# Design review: a minibinder for a Kitasatospora PqqD family chaperone

The target was a lasso peptide biosynthesis PqqD family chaperone from an unclassified Kitasatospora.

Target sequence: MTPRVVPHVTLVRESEAAVLLDKKSGKYFRLNRLGADVFELLSAGQSPEEITETLRKRFPAARERIPEDVLRLVEQLRAARIVVDR

Starting binder sequence: MDWEKIFKKLVKFVQRIFFDEEDNKSFEPDDGNPLMKLAHEFEQKKDPKERLEIIKKMKEELKKVENISEEDYKEFMDFLNEIEKELEKEIKQ

This is the structural model for those sequences.
Amino acid sequence: MTPRVVPHVTLVRESEAAVLLDKKSGKYFRLNRLGADVFELLSAGQSPEEITETLRKRFPAARERIPEDVLRLVEQLRAARIVVDR
Amino acid sequence: MDWEKIFKKLVKFVQRIFFDEEDNKSFEPDDGNPLMKLAHEFEQKKDPKERLEIIKKMKEELKKVENISEEDYKEFMDFLNEIEKELEKEIKQ
């Protein structure tokens, strides 16, 4: 059971932050740096566990909060229908 | 003309104007921004005449934006004018 980004959602990243656009509904969502990083790693095929370890290396000061933050974000993306389980 | 790249750049301009980078808000839902809605319509329409009308609407909406820097306004408006010229060229060809 690995979360996967649906094909009709596009990430647009200007600097560290990003916007997700659902091309079917026209809804959009704002992501900060952490959220944009998680989305990109999901899109590259990483599992939440792999994403967690990748981000702990990138953000050592946030090492303790990252596992919960990743899981919370994936659940938010699933609730918004951006991510599905396959 | 790479309209998908133009679409993404439109979204980047709206993002720059309206979205603050706050580290403690990793995910925020749709707030109904009219410029973002127009960018989506631009991506959905294939007809140059329809896209031109959408660009004209974006120019009018940009004039209404409060708290925009002169530099951001100029960059976005210049880009919209460039797109408008390219679409007019396609329509006349």

All structures and binding changes described here were computed, not measured.

## 1. F19I and S26P

In the starting binder, the first parent, Phe19 rested against target Val19, Tyr28 and Arg30, while Ser26 grazed the area around target Asn32. With F19I and S26P, predicted binding was about the same, and the parent was kept. Ile19 lost most of that packing, but Pro26 made a backbone hydrogen bond with target Asn32 and met target Leu34 and Leu73, possibly compensating.

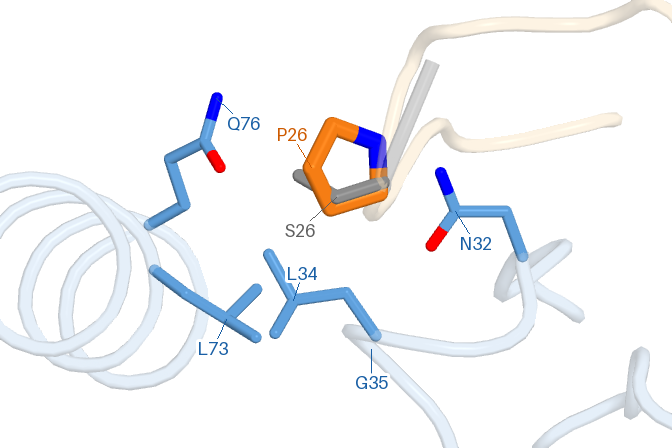
S26P near target Asn32, Leu34 and Leu73, with the old side chain gray, the new one orange and target residues blue. Each close-up shows one of several predicted models, with close polar atoms joined by dashes; a bond that most other predictions lack is treated as absent in the text.

## 2. K25Q and D30M

Both substitutions lay in loops: Lys25 brushed target Asn32, and Asp30 touched target Lys27 and Tyr28, pairing with the latter's backbone. Predicted binding hardly moved, so neither was retained. Met30 kept the pairing and spread across target Val19, Tyr28, Phe29 and Arg30, and Gln25 bonded to target Arg30. Contacts lost by binder Phe19 and His40 may have offset these gains.

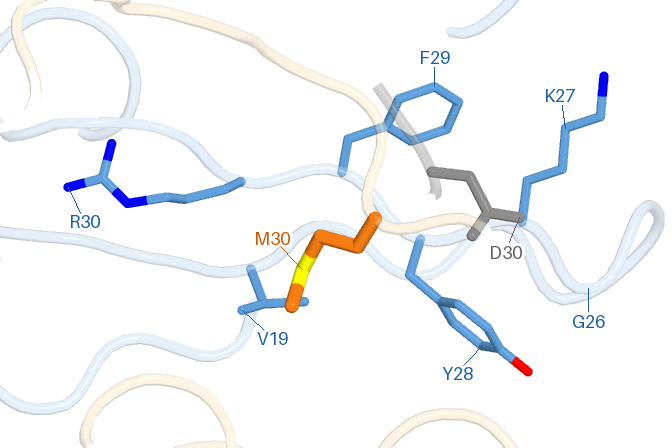
D30M beside target Val19, Tyr28, Phe29 and Arg30.

## 3. V11L and E28Y

Val11, in the binder's first helix, contacted target Val12 and Val19; Glu28, in its strand, made a salt bridge and a backbone hydrogen bond with target Arg30. The candidate roughly matched the parent in predicted binding and was set aside. Leu11 traded target Val19 for Leu21. Tyr28 preserved the backbone bond and packing, suggesting that the salt bridge was dispensable.

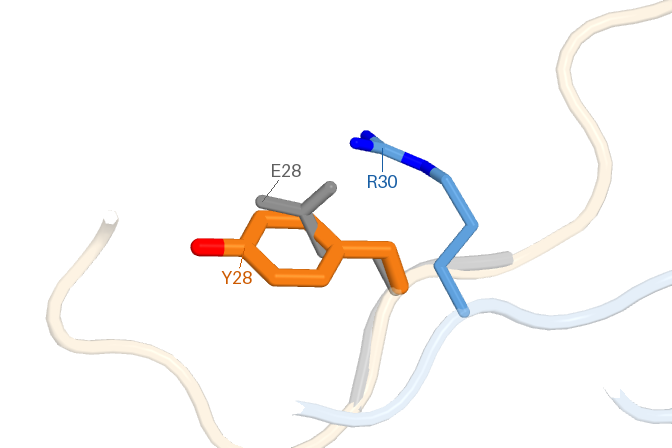
E28Y next to target Arg30.

## 4. K25I and Q44R

Lys25 lightly touched target Asn32, and Gln44, in the binder's second helix, hydrogen-bonded to the backbone of target Lys23. Predicted binding was weaker, and the parent stayed. No reliable complex emerged, although placing arginine near the target's positive Lys23 plausibly caused repulsion.

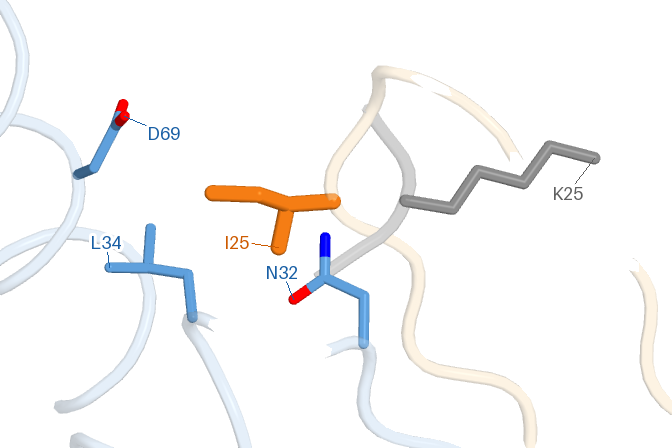
K25I with target Asn32, Leu34 and Asp69.

## 5. D23Y and E43K

The binder's loop residue Asp23 skimmed target Asn32, while its Glu43 formed a salt bridge with target Lys23. These substitutions weakened predicted binding and were dropped. The binder's placement became uncertain, perhaps because Lys43 turned an attractive charge pair into a repulsive one.

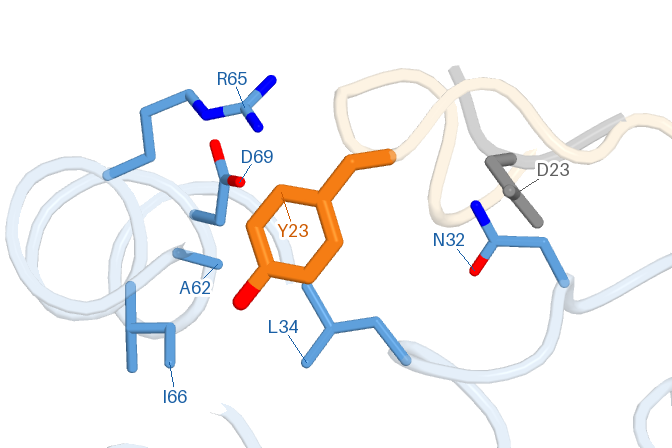
D23Y near target Asn32, Leu34, Arg65 and Asp69.

## 6. E4I and Q15E

On the first helix, Glu4 paired with the charge of target Lys23, and Gln15 lay against target Val19. The candidate was rejected for weaker predicted binding. Its contacts could not be assigned, but losing a salt bridge and putting a charge beside valine could both have hurt.

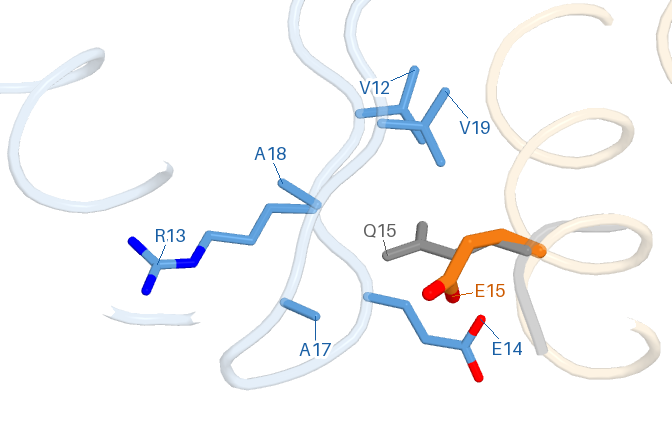
Q15E among target Val12, Glu14, Ala17 and Val19.

## 7. F27D and D31S

Binder Phe27 occupied a pocket of target Phe29, Leu31, Leu73, Gln76, Leu77, Ala80 and Ile82; binder Asp31 hydrogen-bonded to target Tyr28. Predicted binding came out weaker, leaving the parent in place. There was no dependable pose, but burying aspartate in a largely hydrophobic pocket was the likelier problem.

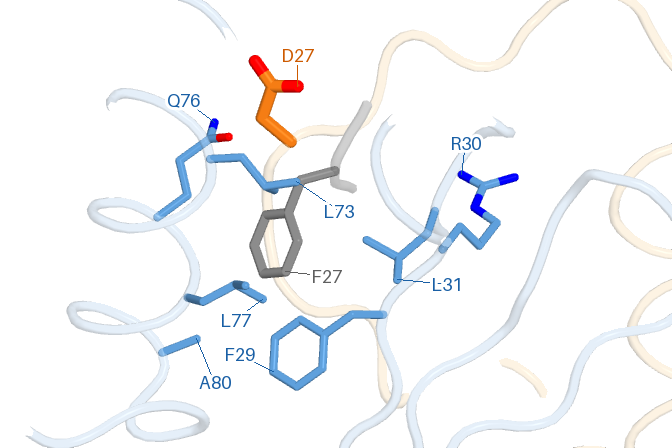
F27D with target Phe29, Leu31, Leu73 and Leu77.

## 8. F7G and P29D

Phe7 in the first helix leaned on target Leu21, and Pro29 in the strand on target Phe29. Replacing both gave weaker predicted binding, and the pair was discarded. The bound arrangement was unresolved. Both substitutions removed nonpolar surface, and glycine may also have loosened the helix.

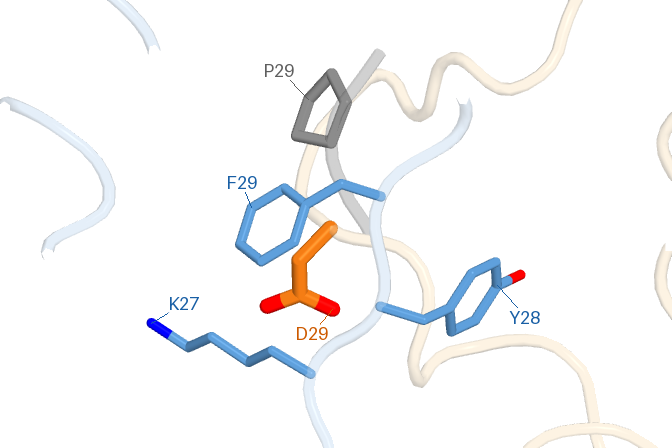
P29D beside target Lys27, Tyr28 and Phe29.

## 9. R16Y and D30F

Binder Arg16 only just reached target Glu14, while binder Asp30 sat against target Lys27 and Tyr28. Predicted binding was essentially unchanged, and the parent remained. Tyr16 found no lasting contact, and Phe30 covered the same patch as Met30 had. Again, binder Phe19 left target Tyr28 and binder His40 lost its hydrogen bond, perhaps cancelling the added packing.

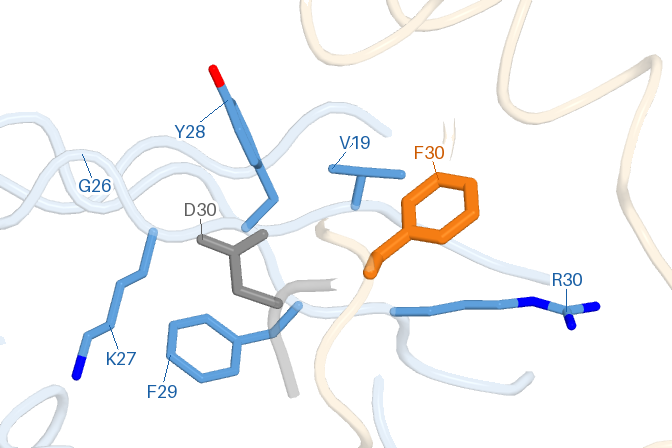
D30F near target Val19, Tyr28, Phe29 and Arg30.

## 10. D30Y and D31Y

These adjacent binder aspartates both hydrogen-bonded to target Tyr28. Two tyrosines made predicted binding weaker and were not kept. No trustworthy pose was obtained. Since phenylalanine had been tolerated at position 30, bulk at 31 was the more probable cause.

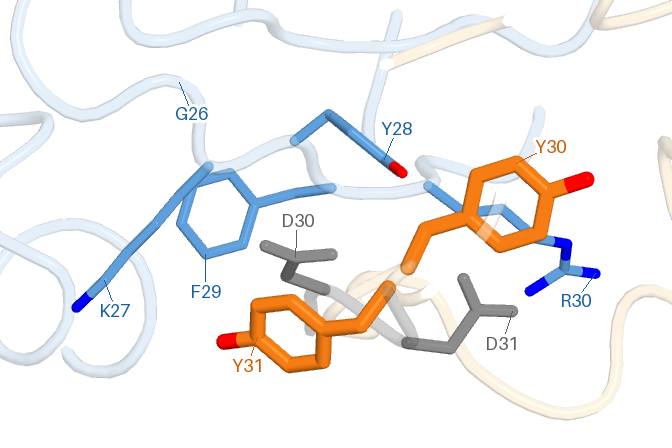
D30Y and D31Y along target Gly26 to Arg30.

## 11. E4G and D23A

This candidate replaced Glu4, the salt-bridge partner of target Lys23, and Asp23, a marginal neighbour of target Asn32. Weaker predicted binding ruled it out. The interface could not be modelled with confidence; the missing charge pair or glycine's poor helix propensity might have been responsible.

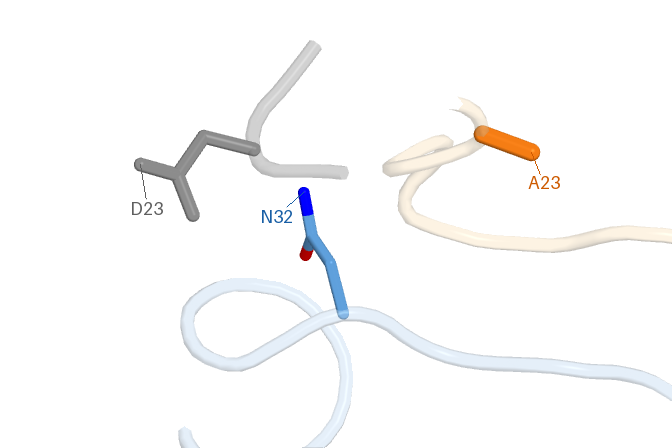
D23A next to target Asn32.

## 12. E4K and F19I

Binder Glu4 faced target Lys23, and binder Phe19 covered target Val19, Tyr28 and Arg30. Binding was predicted to be weaker, so the parent stood. The new contacts were uncertain. F19I had been tolerated in candidate 1, which pointed toward the charge reversal at position 4.

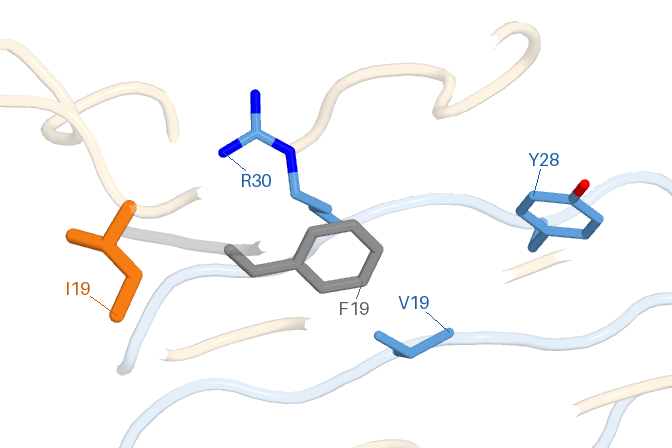
F19I with target Val19, Tyr28 and Arg30.

## 13. D30Q and D31S

In the loop after the binder's strand, Asp30 touched target Lys27, and both aspartates bonded to target Tyr28. Predicted binding was far stronger, and this candidate became the parent. Gln30 kept the backbone pairing and lay across target Tyr28, Phe29 and Arg30, while Ser31 made a backbone hydrogen bond with target Tyr28. Neutral polar residues may have settled against this strand more easily than two carboxylates, though neither substitution was tested alone.

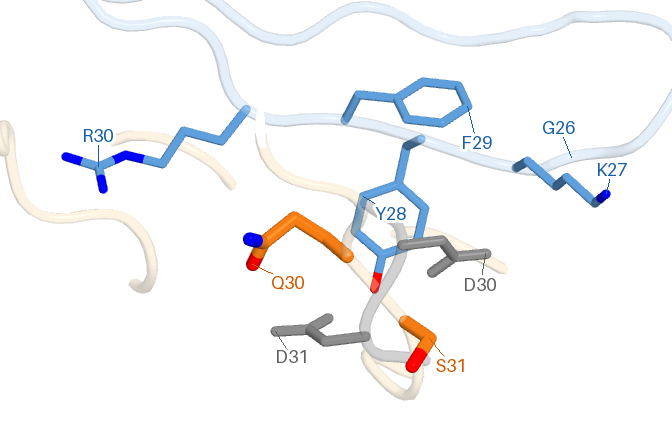
D30Q and D31S along target Gly26 to Arg30.

## 14. D20N and H40R

In the new parent, Asp20 made a backbone hydrogen bond with target Arg30. Binder His40 touched target Lys23 and Gly26, bonding to the lysine's backbone. The pair was rejected because predicted binding was far weaker. Both bonds disappeared, as did those from binder Ser31 and Gln44, and Arg40 retained only target Gly26. A long cation near target Lys23 may have displaced the second helix.

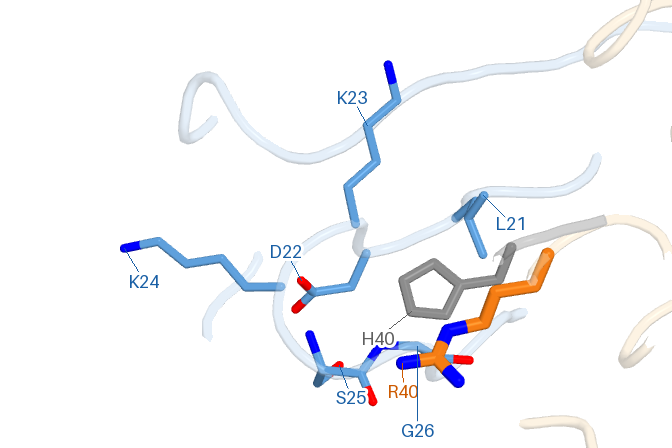
H40R near target Leu21, Lys23 and Gly26.

## 15. F19W and D20E

Binder Phe19 now contacted target Val19 and Tyr28, and the adjoining Asp20 bonded to target Arg30. Predicted binding held level, and neither substitution was adopted. Trp19 added packing against target Arg30 while Glu20 nearly lost contact with it, possibly an even exchange.

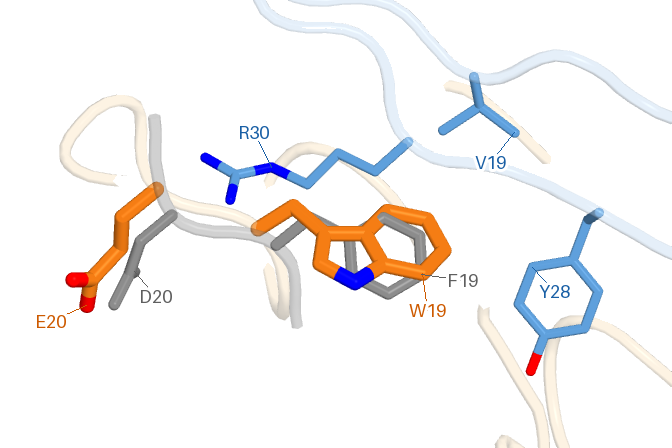
F19W and D20E beside target Val19, Tyr28 and Arg30.

## 16. F19L and F27Y

Two binder phenylalanines changed: Phe19, over target Val19 and Tyr28, and Phe27, in the hydrophobic pocket. Predicted binding became much weaker, and the parent was retained. Leu19 made only glancing contacts, Tyr27 lost target Ala80 and Ile82, and binder Ser31 lost its hydrogen bond. The pocket probably accommodated a hydroxyl poorly, though Leu19 may have contributed.

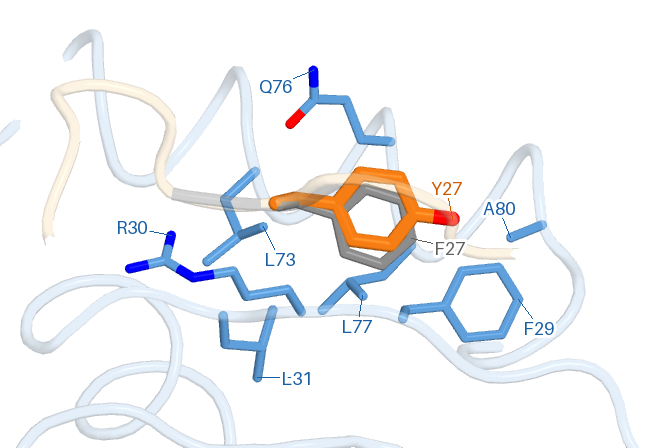
F27Y among target Phe29, Leu31, Leu73, Leu77 and Ala80.

## 17. D20W and M36V

Binder Asp20 bonded to target Arg30, and Met36 reached from the second helix to target Tyr28. This candidate showed far weaker predicted binding and was abandoned. Without a credible pose, contacts could not explain the result. A bulky loop residue and a short, branched helix residue were both plausible causes.

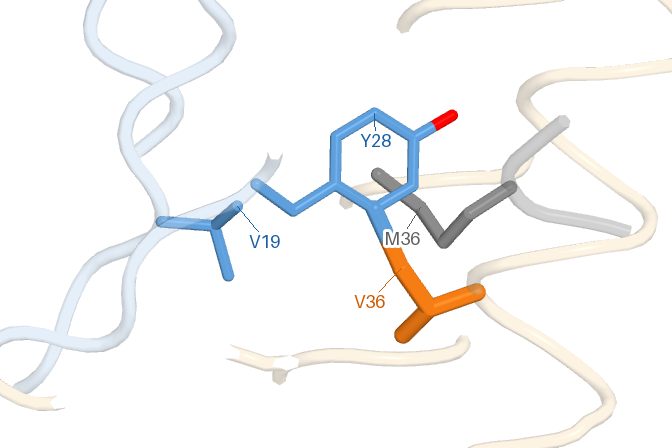
M36V with target Val19 and Tyr28.

## 18. V11I and Q15I

On the first helix, Val11 touched target Val12 and Val19; Gln15 touched target Ala18 and Val19 and bonded to the backbone of target Ala17. Much stronger predicted binding made this candidate the parent. Ile11 kept the same partners, while Ile15 gave up the hydrogen bond and extended its packing to target Val12, Glu14 and Ala17. Binder Phe19 and Glu21 gained backbone hydrogen bonds with target Arg30. Together, the isoleucines probably covered the nonpolar strand surface more fully.

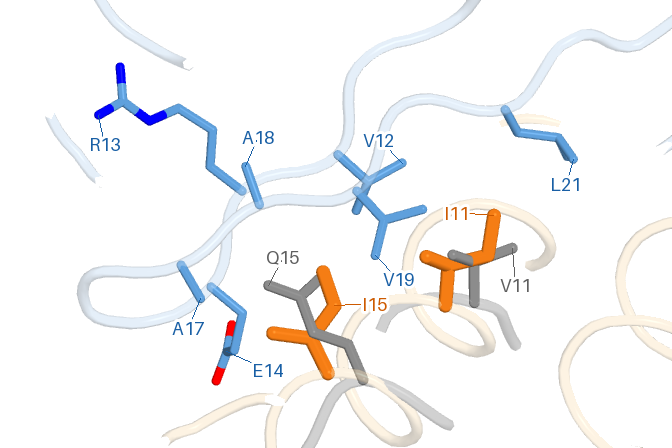
V11I and Q15I near target Val12, Glu14, Ala17, Ala18 and Val19.

## 19. D23S and M36L

Binder Asp23 now had a salt bridge with target Arg30 and a backbone hydrogen bond with target Asn32; binder Met36 still met target Tyr28. Little changed in predicted binding, so the parent stayed. Leu36 preserved the packing and Ser23 the backbone bond. The salt bridge vanished, along with bonds from binder Asn24 and Ser26 to target Asn32, suggesting that these contributed little.

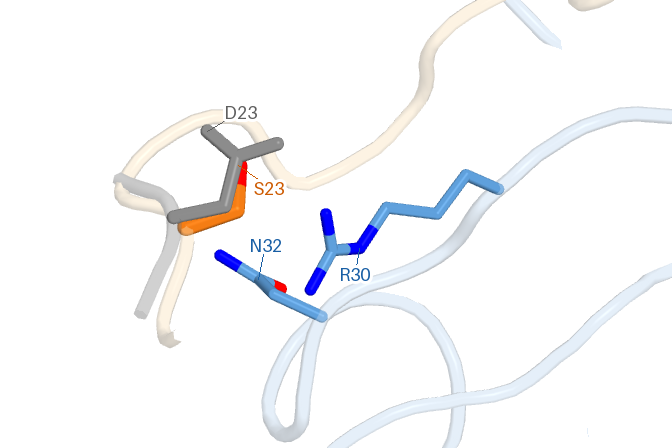
D23S beside target Arg30 and Asn32.

## The final design

The best design was candidate 18, carrying V11I, Q15I, D30Q and D31S. Its predicted binding was far stronger than the starting binder's, and its interface was modelled with confidence.

Final sequence: MDWEKIFKKLIKFVIRIFFDEEDNKSFEPQSGNPLMKLAHEFEQKKDPKERLEIIKKMKEELKKVENISEEDYKEFMDFLNEIEKELEKEIKQ

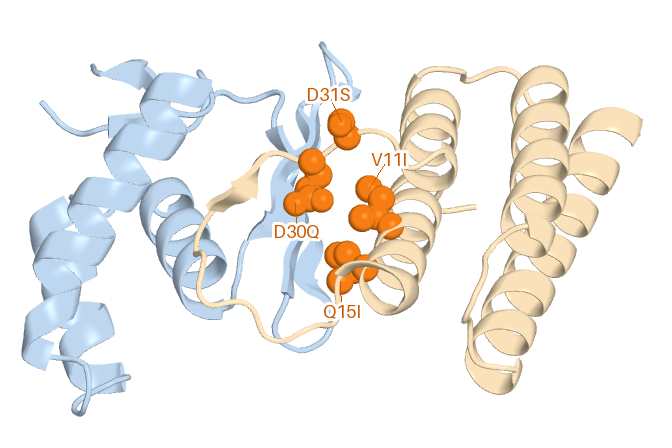
The whole final complex, with the target pale blue, the binder pale orange and side chains that differ from the start as orange spheres.

## What the predictions favored

Because substitutions came in pairs, preferences at single positions were inferred. The predictions favored a binder strand and adjoining loop paired with the backbone of target Tyr28 and Arg30, with binder Phe27 filling the hydrophobic pocket. Glutamine at binder position 30 with serine at 31 suited this edge, whereas candidates with large hydrophobic residues at 30 brought no gain.

The first helix did best with isoleucines at 11 and 15 over target Val12 and Val19, flanked by binder Phe7 and an aromatic residue at 19. Methionine or leucine at binder position 36 fitted against target Tyr28. Around target Lys23, the predictions favored the binder's acidic Glu4 and Glu43 and its hydrogen-bonding His40 and Gln44. Salt bridges to target Arg30 appeared optional.

The predictions argued against positive charges facing target Lys23, a charge or hydroxyl at binder position 27, an acid at 15, bulk at 31, and glycine in the first helix.